The target is an aconitase A/isopropylmalate dehydratase small subunit swivel domain-containing protein from Pseudomonadota.

Target sequence: MELNYRGRCWKFGDNVGVDGDMMPLEFALQRETRLDVLAPYAMTGLDPDFPQKVRSHDIVVGGKRFAQGNPHIQGLLGLAAHNVGLVCESIPRGSLRNALNAGLPLLPACPGITQRLESGDELEVDFRSGRVRNLTQNWEQTFDPLPAALLDIILAGGWQPALKRRVEEMLARGAAQPT

Starting minibinder: MSEREALDEIFEELFEYWSEDDYDDVEEFLDNKDFKSDRFKKVVMKALRELQREIEEYLDEFDDDDD

Predicted structure:
Amino acid sequence: MELNYRGRCWKFGDNVGVDGDMMPLEFALQRETRLDVLAPYAMTGLDPDFPQKVRSHDIVVGGKRFAQGNPHIQGLLGLAAHNVGLVCESIPRGSLRNALNAGLPLLPACPGITQRLESGDELEVDFRSGRVRNLTQNWEQTFDPLPAALLDIILAGGWQPALKRRVEEMLARGAAQPT
Amino acid sequence: MSEREALDEIFEELFEYWSEDDYDDVEEFLDNKDFKSDRFKKVVMKALRELQREIEEYLDEFDDDDD
Repeated sequence: MELNYRGRCWKFGDNVGVDGDMMPLEFALQRETRLDVLAPYAMTGLDPDFPQKVRSHDIVVGGKRFAQGNPHIQGLLGLAAHNVGLVCESIPRGSLRNALNAGLPLLPACPGITQRLESGDELEVDFRSGRVRNLTQNWEQTFDPLPAALLDIILAGGWQPALKRRVEEMLARGAAQPT
Repeated sequence: MSEREALDEIFEELFEYWSEDDYDDVEEFLDNKDFKSDRFKKVVMKALRELQREIEEYLDEFDDDDD
């Protein structure tokens, strides 16, 4: 329920590519979207052990231009399939859209964050407030979170479930309204 | 088949359009679907436009020129 994740830090650098680094390009070419198919390949271009070792609520930390390249969604779906959160220094517009569509919790603008943590650190991230705590190194810092409306899309599980929920709510209001 | 069951079928098909990241294609897809009623179609299209506007307004103001 909460957008407060506590888990292990998985730090990657600048310019992590959405194709190759985050996900084999072939899944984008096949238009693959099944999470159980994508999950075993998440981040394997940079860390072949990531899919086997990552745990729910772990935090992927990226540098500048995380998920750069052609804005394919499969790399972001791969992260969402593992129930991780994303903290990055910056992310291109198209990949930000894809993270929202995938229901991936993120802080998209965290300048300097990669200099304050290491892989293996225990982090606690509140995606609603923007608070990042490094429990291993004993500090916290707050970054700008996504607006509440977009966090609601993430909580619904992404753009498609959010749209479906809105349709259902609108139909229910129509049936319940007097007139 | 209920409106909820029809919605589920439409959205299973719609998932492919999300993987293409093209909201214009999604709107065209839904506009061309044969809905069971005009009311149902109007609700779906209104919800789509509202959600799209929220996302795109944020993205239009999002500053990514550090990249």

All structures and binding effects here are computational predictions, not experimental measurements.

Problem. What is the expected binding outcome of E20I+R39Q+A47V in the starting binder? Glu20 has no steady contact, Arg39 hydrogen-bonds to the backbone of target Leu171, and Ala47 rests on target Met170.

Solution. Probably unchanged binding, so the start remains the incumbent. Val47 reaches target Leu163, Arg166 and Val167, but Gln39 trades the hydrogen bond for contact with target Ala176. Gains and losses may cancel.

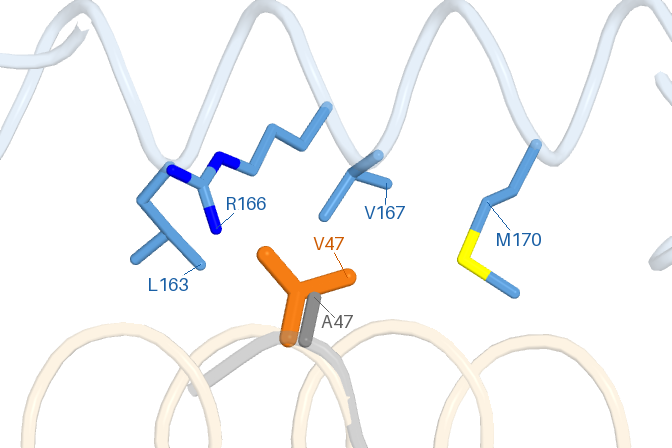
A47V (old side chain gray, new orange) beside target Leu163, Arg166, Val167 and Met170 (blue). Only one of the repeated predictions is pictured each time, with dashes for its possible hydrogen bonds; the text counts only contacts that most of the models share.

Problem. Say whether W18N+V26L is predicted to hurt or help binding. Loop residue Trp18 lies against target Asn101 and Trp159, and Val26 also meets that tryptophan.

Solution. Neither, and the incumbent stays. Asn18 only grazes target Arg31, while Leu26 still covers target Trp159, perhaps making up for the lost ring.

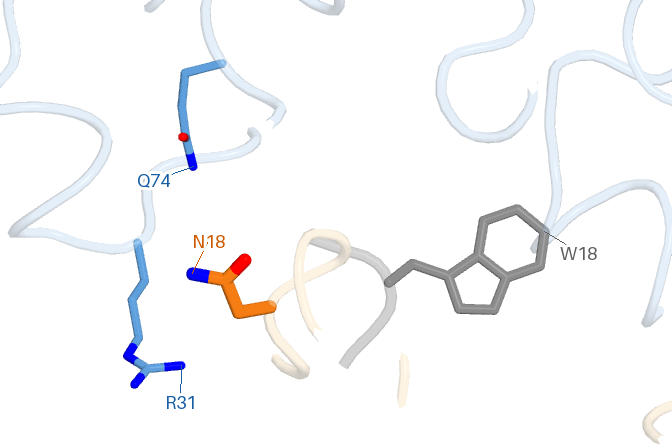
W18N with target Arg31 and Gln74, the old binder overlaid on the new pose.

Problem. Evaluate L51W+D60E: is the predicted binder better, worse or equivalent? In helix 3, Leu51 nestles among target Ile153, Trp159, Ala162, Leu163 and Arg166, and Asp60 pairs with target Arg93.

Solution. Worse. Trp51 finds no new partners for its bulk, and binder residues 56 and 60 lose their salt bridges to target Arg93, though Asp64 gains one. Crowding or disturbed charge pairing could be responsible.

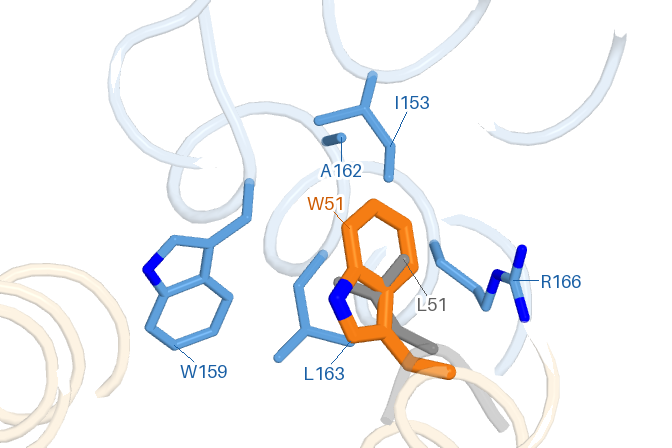
L51W among target Ile153, Trp159, Ala162, Leu163 and Arg166.

Problem. What is the expected outcome of L51Q+Q52Y+D64G? Leu51 fills that same pocket, Gln52 has no steady partner, and Asp64 hydrogen-bonds to the backbone of target Arg93.

Solution. Probably improved binding, and this mutant becomes the incumbent. Gln51 keeps most of the packing and adds hydrogen bonds to the backbone of target Trp159 and Leu163, while binder Glu50 pairs with target Arg166. Tyr52 and Gly64 make little or no contact. An amide satisfying backbone groups is a plausible cause, though no edit is isolated.

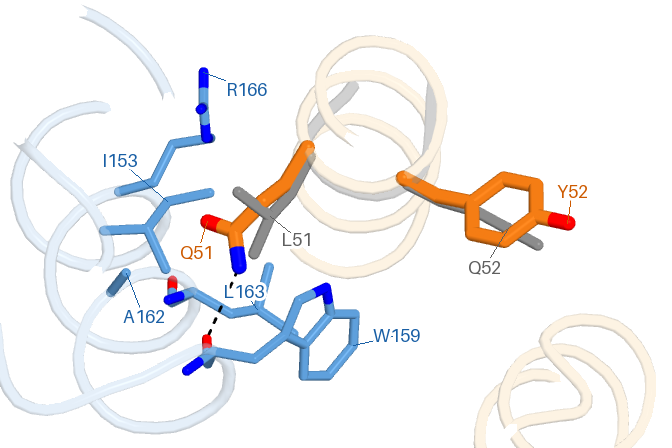
L51Q+Q52Y with target Ile153, Trp159, Ala162, Leu163 and Arg166.

Problem. Does W18S+Q51R hurt or help predicted binding? Trp18 touches target Trp159, and Gln51 both packs and hydrogen-bonds in its pocket.

Solution. It hurts badly. Ser18 still touches target Trp159, but Arg51 keeps only target Ile153, and binder Glu54 loses its salt bridge to target Arg166. A long cation probably fits poorly beside that arginine.

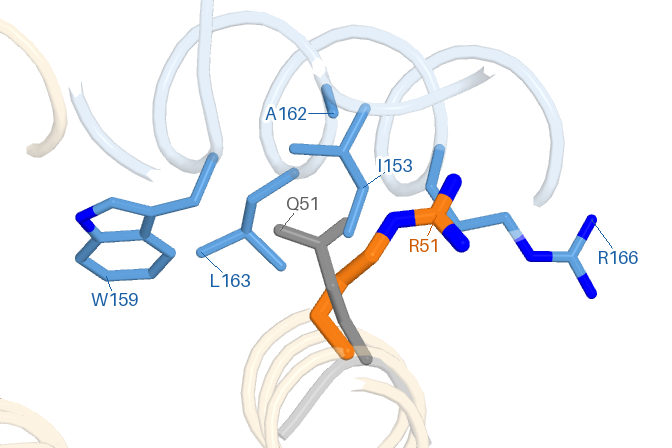
Q51R with target Ile153, Trp159, Ala162, Leu163 and Arg166.

Problem. Evaluate E3R+Q51E: better, worse or equivalent in prediction? Glu3 grazes target Leu171, and Gln51 bonds to the backbone of target Trp159 and Leu163.

Solution. Worse. Arg3 settles on target Leu171 and Glu51 pairs with target Arg166, but the bond to target Trp159 goes. The salt bridge may not repay the cost of burying a charge and losing the amide donor.

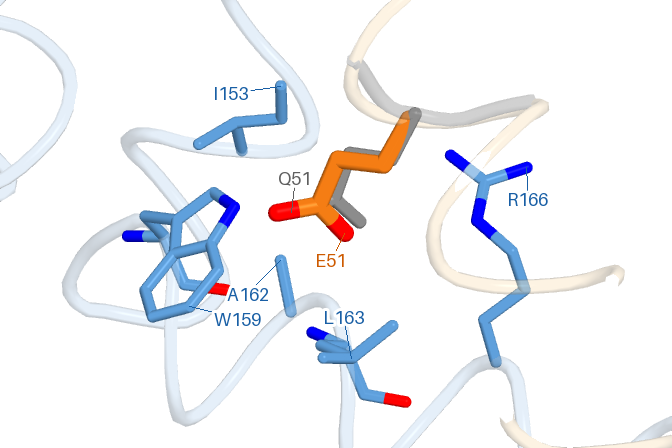
Q51E with target Ile153, Trp159, Ala162, Leu163 and Arg166.

Problem. What is the expected outcome of R4M+L14T+E20Q? Arg4 pairs with target Glu168 but lies near the like-charged target Lys164. Leu14 touches target Trp159, and Glu20 pairs with target Arg31.

Solution. Probably unchanged binding, so the incumbent stands. Met4 lies along target Lys164, Val167 and Glu168, while Thr14 and Gln20 nearly lose their partners. New packing and relieved repulsion may offset the losses.

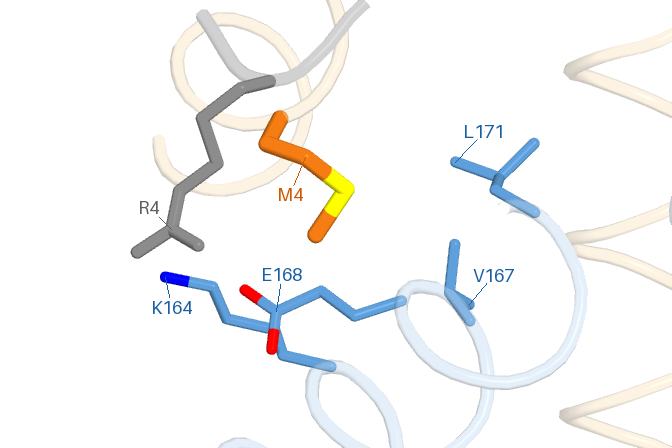
R4M beside target Lys164, Val167, Glu168 and Leu171.

Problem. Say whether R4M+E54I should hurt or help predicted binding. Arg4 forms a salt bridge with target Glu168, and Glu54 with target Arg166.

Solution. Neither, and it is set aside. Met4 packs as before, and Ile54 only skims target Ala149, Leu150 and Arg166. Both bridges seem dispensable here, perhaps because binder Glu50 also serves that arginine.

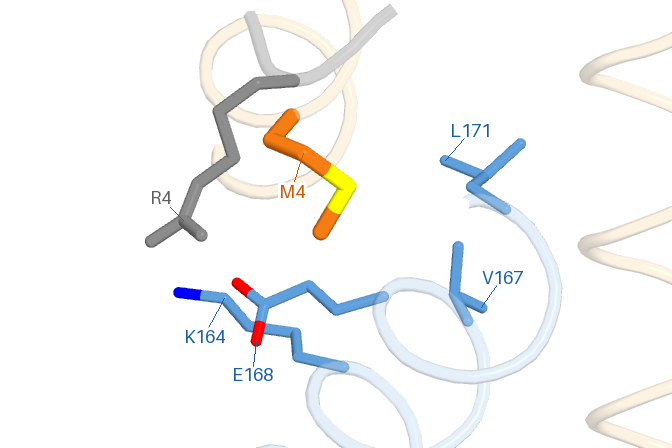
R4M with target Lys164, Val167, Glu168 and Leu171.

Problem. Evaluate F11I+D63F: is the predicted binder better, worse or equivalent? Phe11 in helix 1 rests on target Gln160, Leu163 and Lys164. Asp63, ending helix 3, has no steady contact.

Solution. Better, and it becomes the incumbent. Ile11 keeps the same partners, Phe63 covers target Pro92, Arg93 and Leu96, and binder Phe62 reaches target Ala109. Extending the hydrophobic patch is the likelier cause, though Ile11 may contribute.

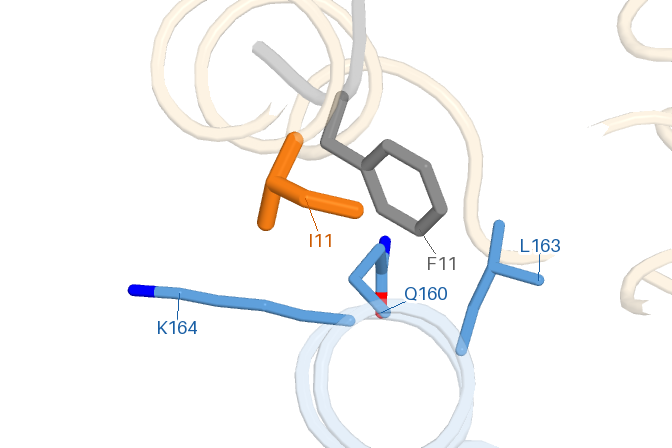
F11I against target Gln160, Leu163 and Lys164.

Problem. What is the expected outcome of D8E+L48E? Asp8 pairs with target Lys164, and Leu48 sits against target Leu163.

Solution. Probably diminished binding. Glu8 preserves the salt bridge, but Glu48 puts a carboxylate against the target's leucine, where shedding water is likely costly.

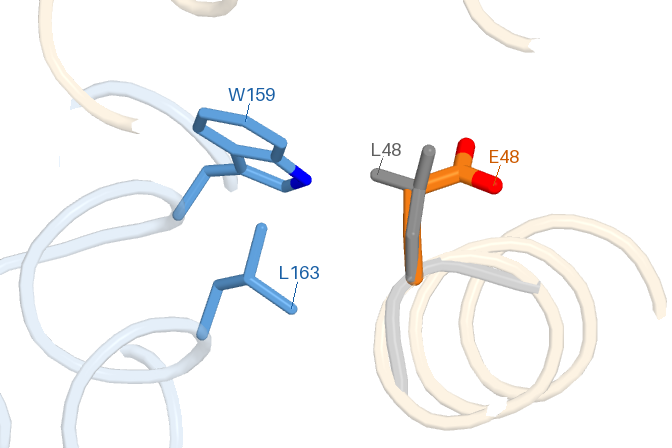
L48E beside target Trp159 and Leu163.

Problem. Does V43S+Y58G hurt or help predicted binding? Val43 contacts target Val167, Met170 and Leu171, and Tyr58 contacts target Leu96, Leu146, Pro147 and Leu150.

Solution. It hurts. Ser43 retains only target Leu171, and Gly58 hardly reaches the surface. Both edits strip nonpolar packing, and glycine may also loosen helix 3.

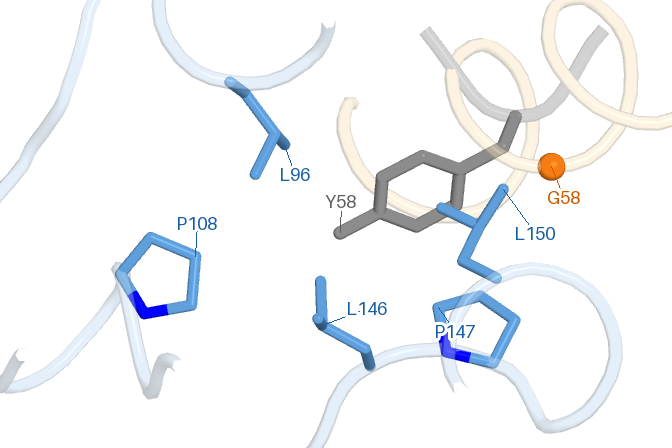
Y58G with target Leu96, Pro108, Leu146, Pro147 and Leu150.

Problem. Evaluate L7V+W18Q+Y58F: better, worse or equivalent in prediction? Leu7 lies on target Lys164, Val167 and Glu168. Trp18 here touches target Thr33, Ile73, Leu77 and Gln160, and Tyr58 occupies its hydrophobic patch.

Solution. Worse. Val7 keeps only target Lys164, Gln18 packs less but hydrogen-bonds to target Gln160, and Phe58 retains the tyrosine's partners. Since an earlier mutant tolerates losing Trp18, the shorter reach at position 7 is a reasonable suspect.

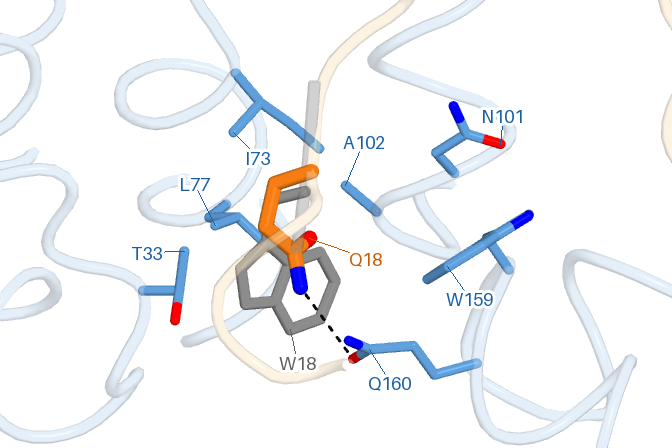
W18Q with target Thr33, Ile73, Leu77, Asn101, Ala102, Trp159 and Gln160.

Problem. What is the expected outcome of Y17L+F40L? Tyr17 packs against target Trp159 and makes backbone hydrogen bonds with it and target Gln160. Phe40 rests on target Leu171.

Solution. Probably diminished binding. Leu17 has no steady contact, and Leu40 merely brushes target Val167 and Leu171. Either ring may supply reach that leucine lacks.

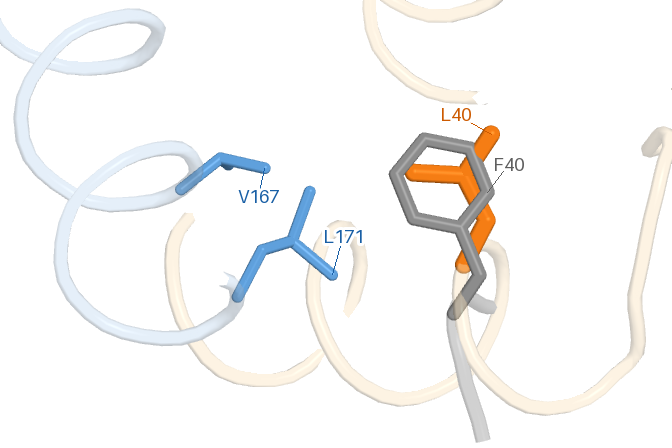
F40L near target Val167 and Leu171.

Problem. Say whether R4E+A6Q is predicted to hurt or help. In the incumbent, neither of these helix 1 residues steadily touches the target.

Solution. It helps, and the mutant becomes the incumbent. Glu4 and Gln6 make no steady contact either, so contacts do not explain the gain.

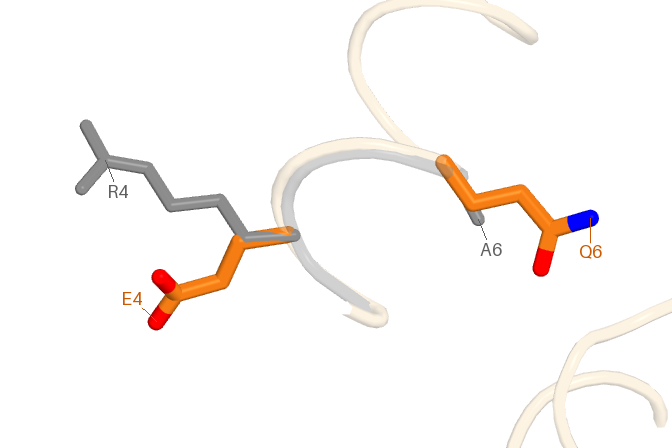
R4E+A6Q, with no target residue close enough to draw.

Problem. Evaluate F40N+F62L: is the predicted binder better, worse or equivalent? Phe40 meets target Leu171, and Phe62 meets target Leu96, Pro108 and Ala109.

Solution. Worse. Both smaller side chains barely reach their patches, which probably weakens the hold at each end of helix 3.

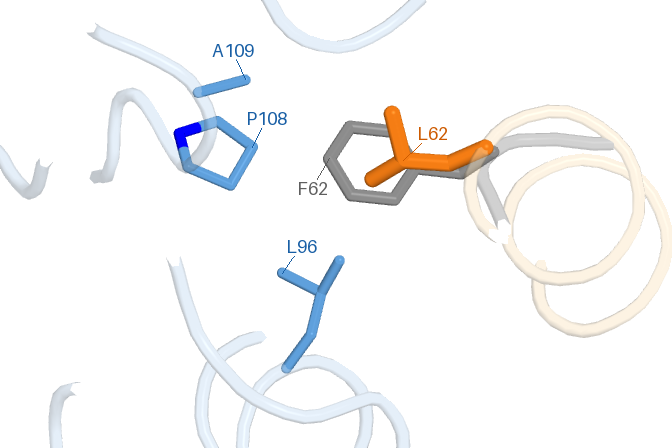
F62L near target Leu96, Pro108 and Ala109.

Problem. What is the expected outcome of E16Y+D21G? Neither Glu16 in helix 1 nor Asp21 in helix 2 has a steady target partner.

Solution. Probably diminished binding. Tyr16 leans on target Arg31, but binder Asp22 loses its salt bridge there, and binder Phe15 its backbone bond to target Thr33. The segment may shift unfavorably.

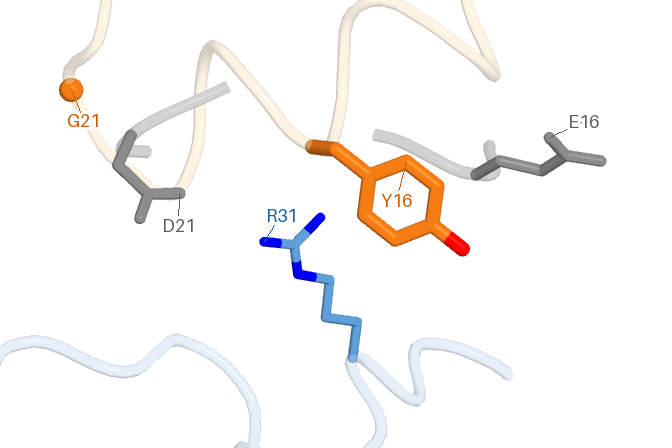
D21G+E16Y with target Arg31.

Problem. Does L7P+D8V+R39F hurt or help predicted binding? Leu7 packs against target Lys164 and Val167, Asp8 pairs with that lysine, and Arg39 grazes target Leu171.

Solution. It hurts badly. Pro7 contacts target Leu171 instead, Val8 packs without a salt bridge, and Phe39 adds little. Proline probably distorts helix 1, compounding the lost charge pair.

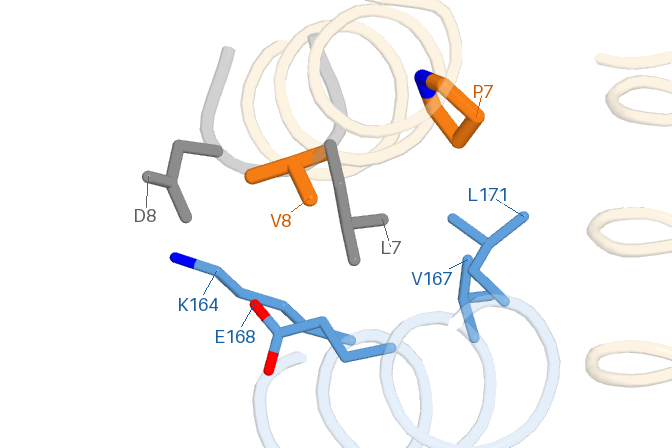
L7P+D8V with target Lys164, Val167, Glu168 and Leu171.

Problem. Evaluate E16Y+S19T: better, worse or equivalent in prediction? Glu16 and loop residue Ser19 both lack steady target contacts.

Solution. Worse. Neither replacement engages the target, and the bonds from binder Phe15 and Asp22 vanish again. Tyr16 is the shared suspect, but unrelated mutants lose those bonds too, so the cause is uncertain.

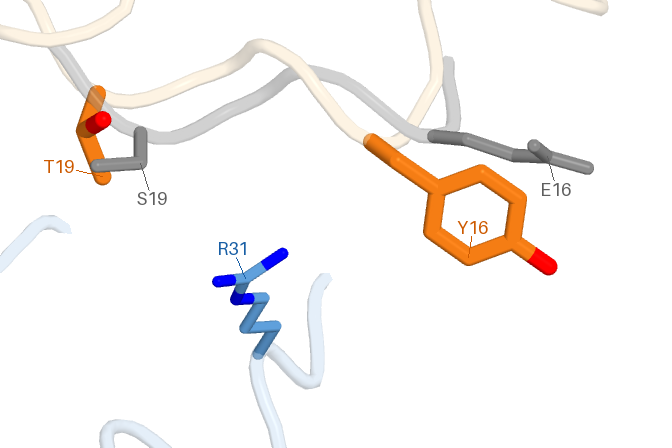
S19T+E16Y with target Arg31.

The best design carries R4E+A6Q+F11I+L51Q+Q52Y+D63F+D64G. It is predicted to bind far better than the start, with a confidently modelled interface.

Final sequence: MSEEEQLDEIIEELFEYWSEDDYDDVEEFLDNKDFKSDRFKKVVMKALREQYREIEEYLDEFFGDDD

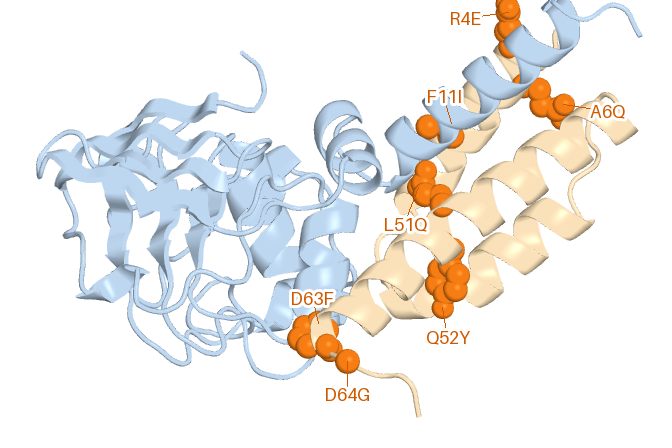
The final complex, target pale blue and binder pale orange, with changed side chains as orange spheres.

The predictions favor nonpolar side chains at binder positions 7, 11, 40, 43 and 48, covering the target helix from Gln160 to Leu171, and aromatic rings at 58, 62 and 63 over the patch around target Leu96. At position 51 they favor a neutral amide that packs while bonding to the target backbone. Acidic binder residues line the edges: Asp8 at target Lys164, Glu50 and Glu54 at target Arg166, and Glu56 and Asp60 at target Arg93.

Judging from mutants that all combine edits, the predictions disfavor bulk or charge at binder position 51, charge at 48, tyrosine at 16, proline in helix 1, and smaller side chains at 7, 17, 40, 43, 58 and 62.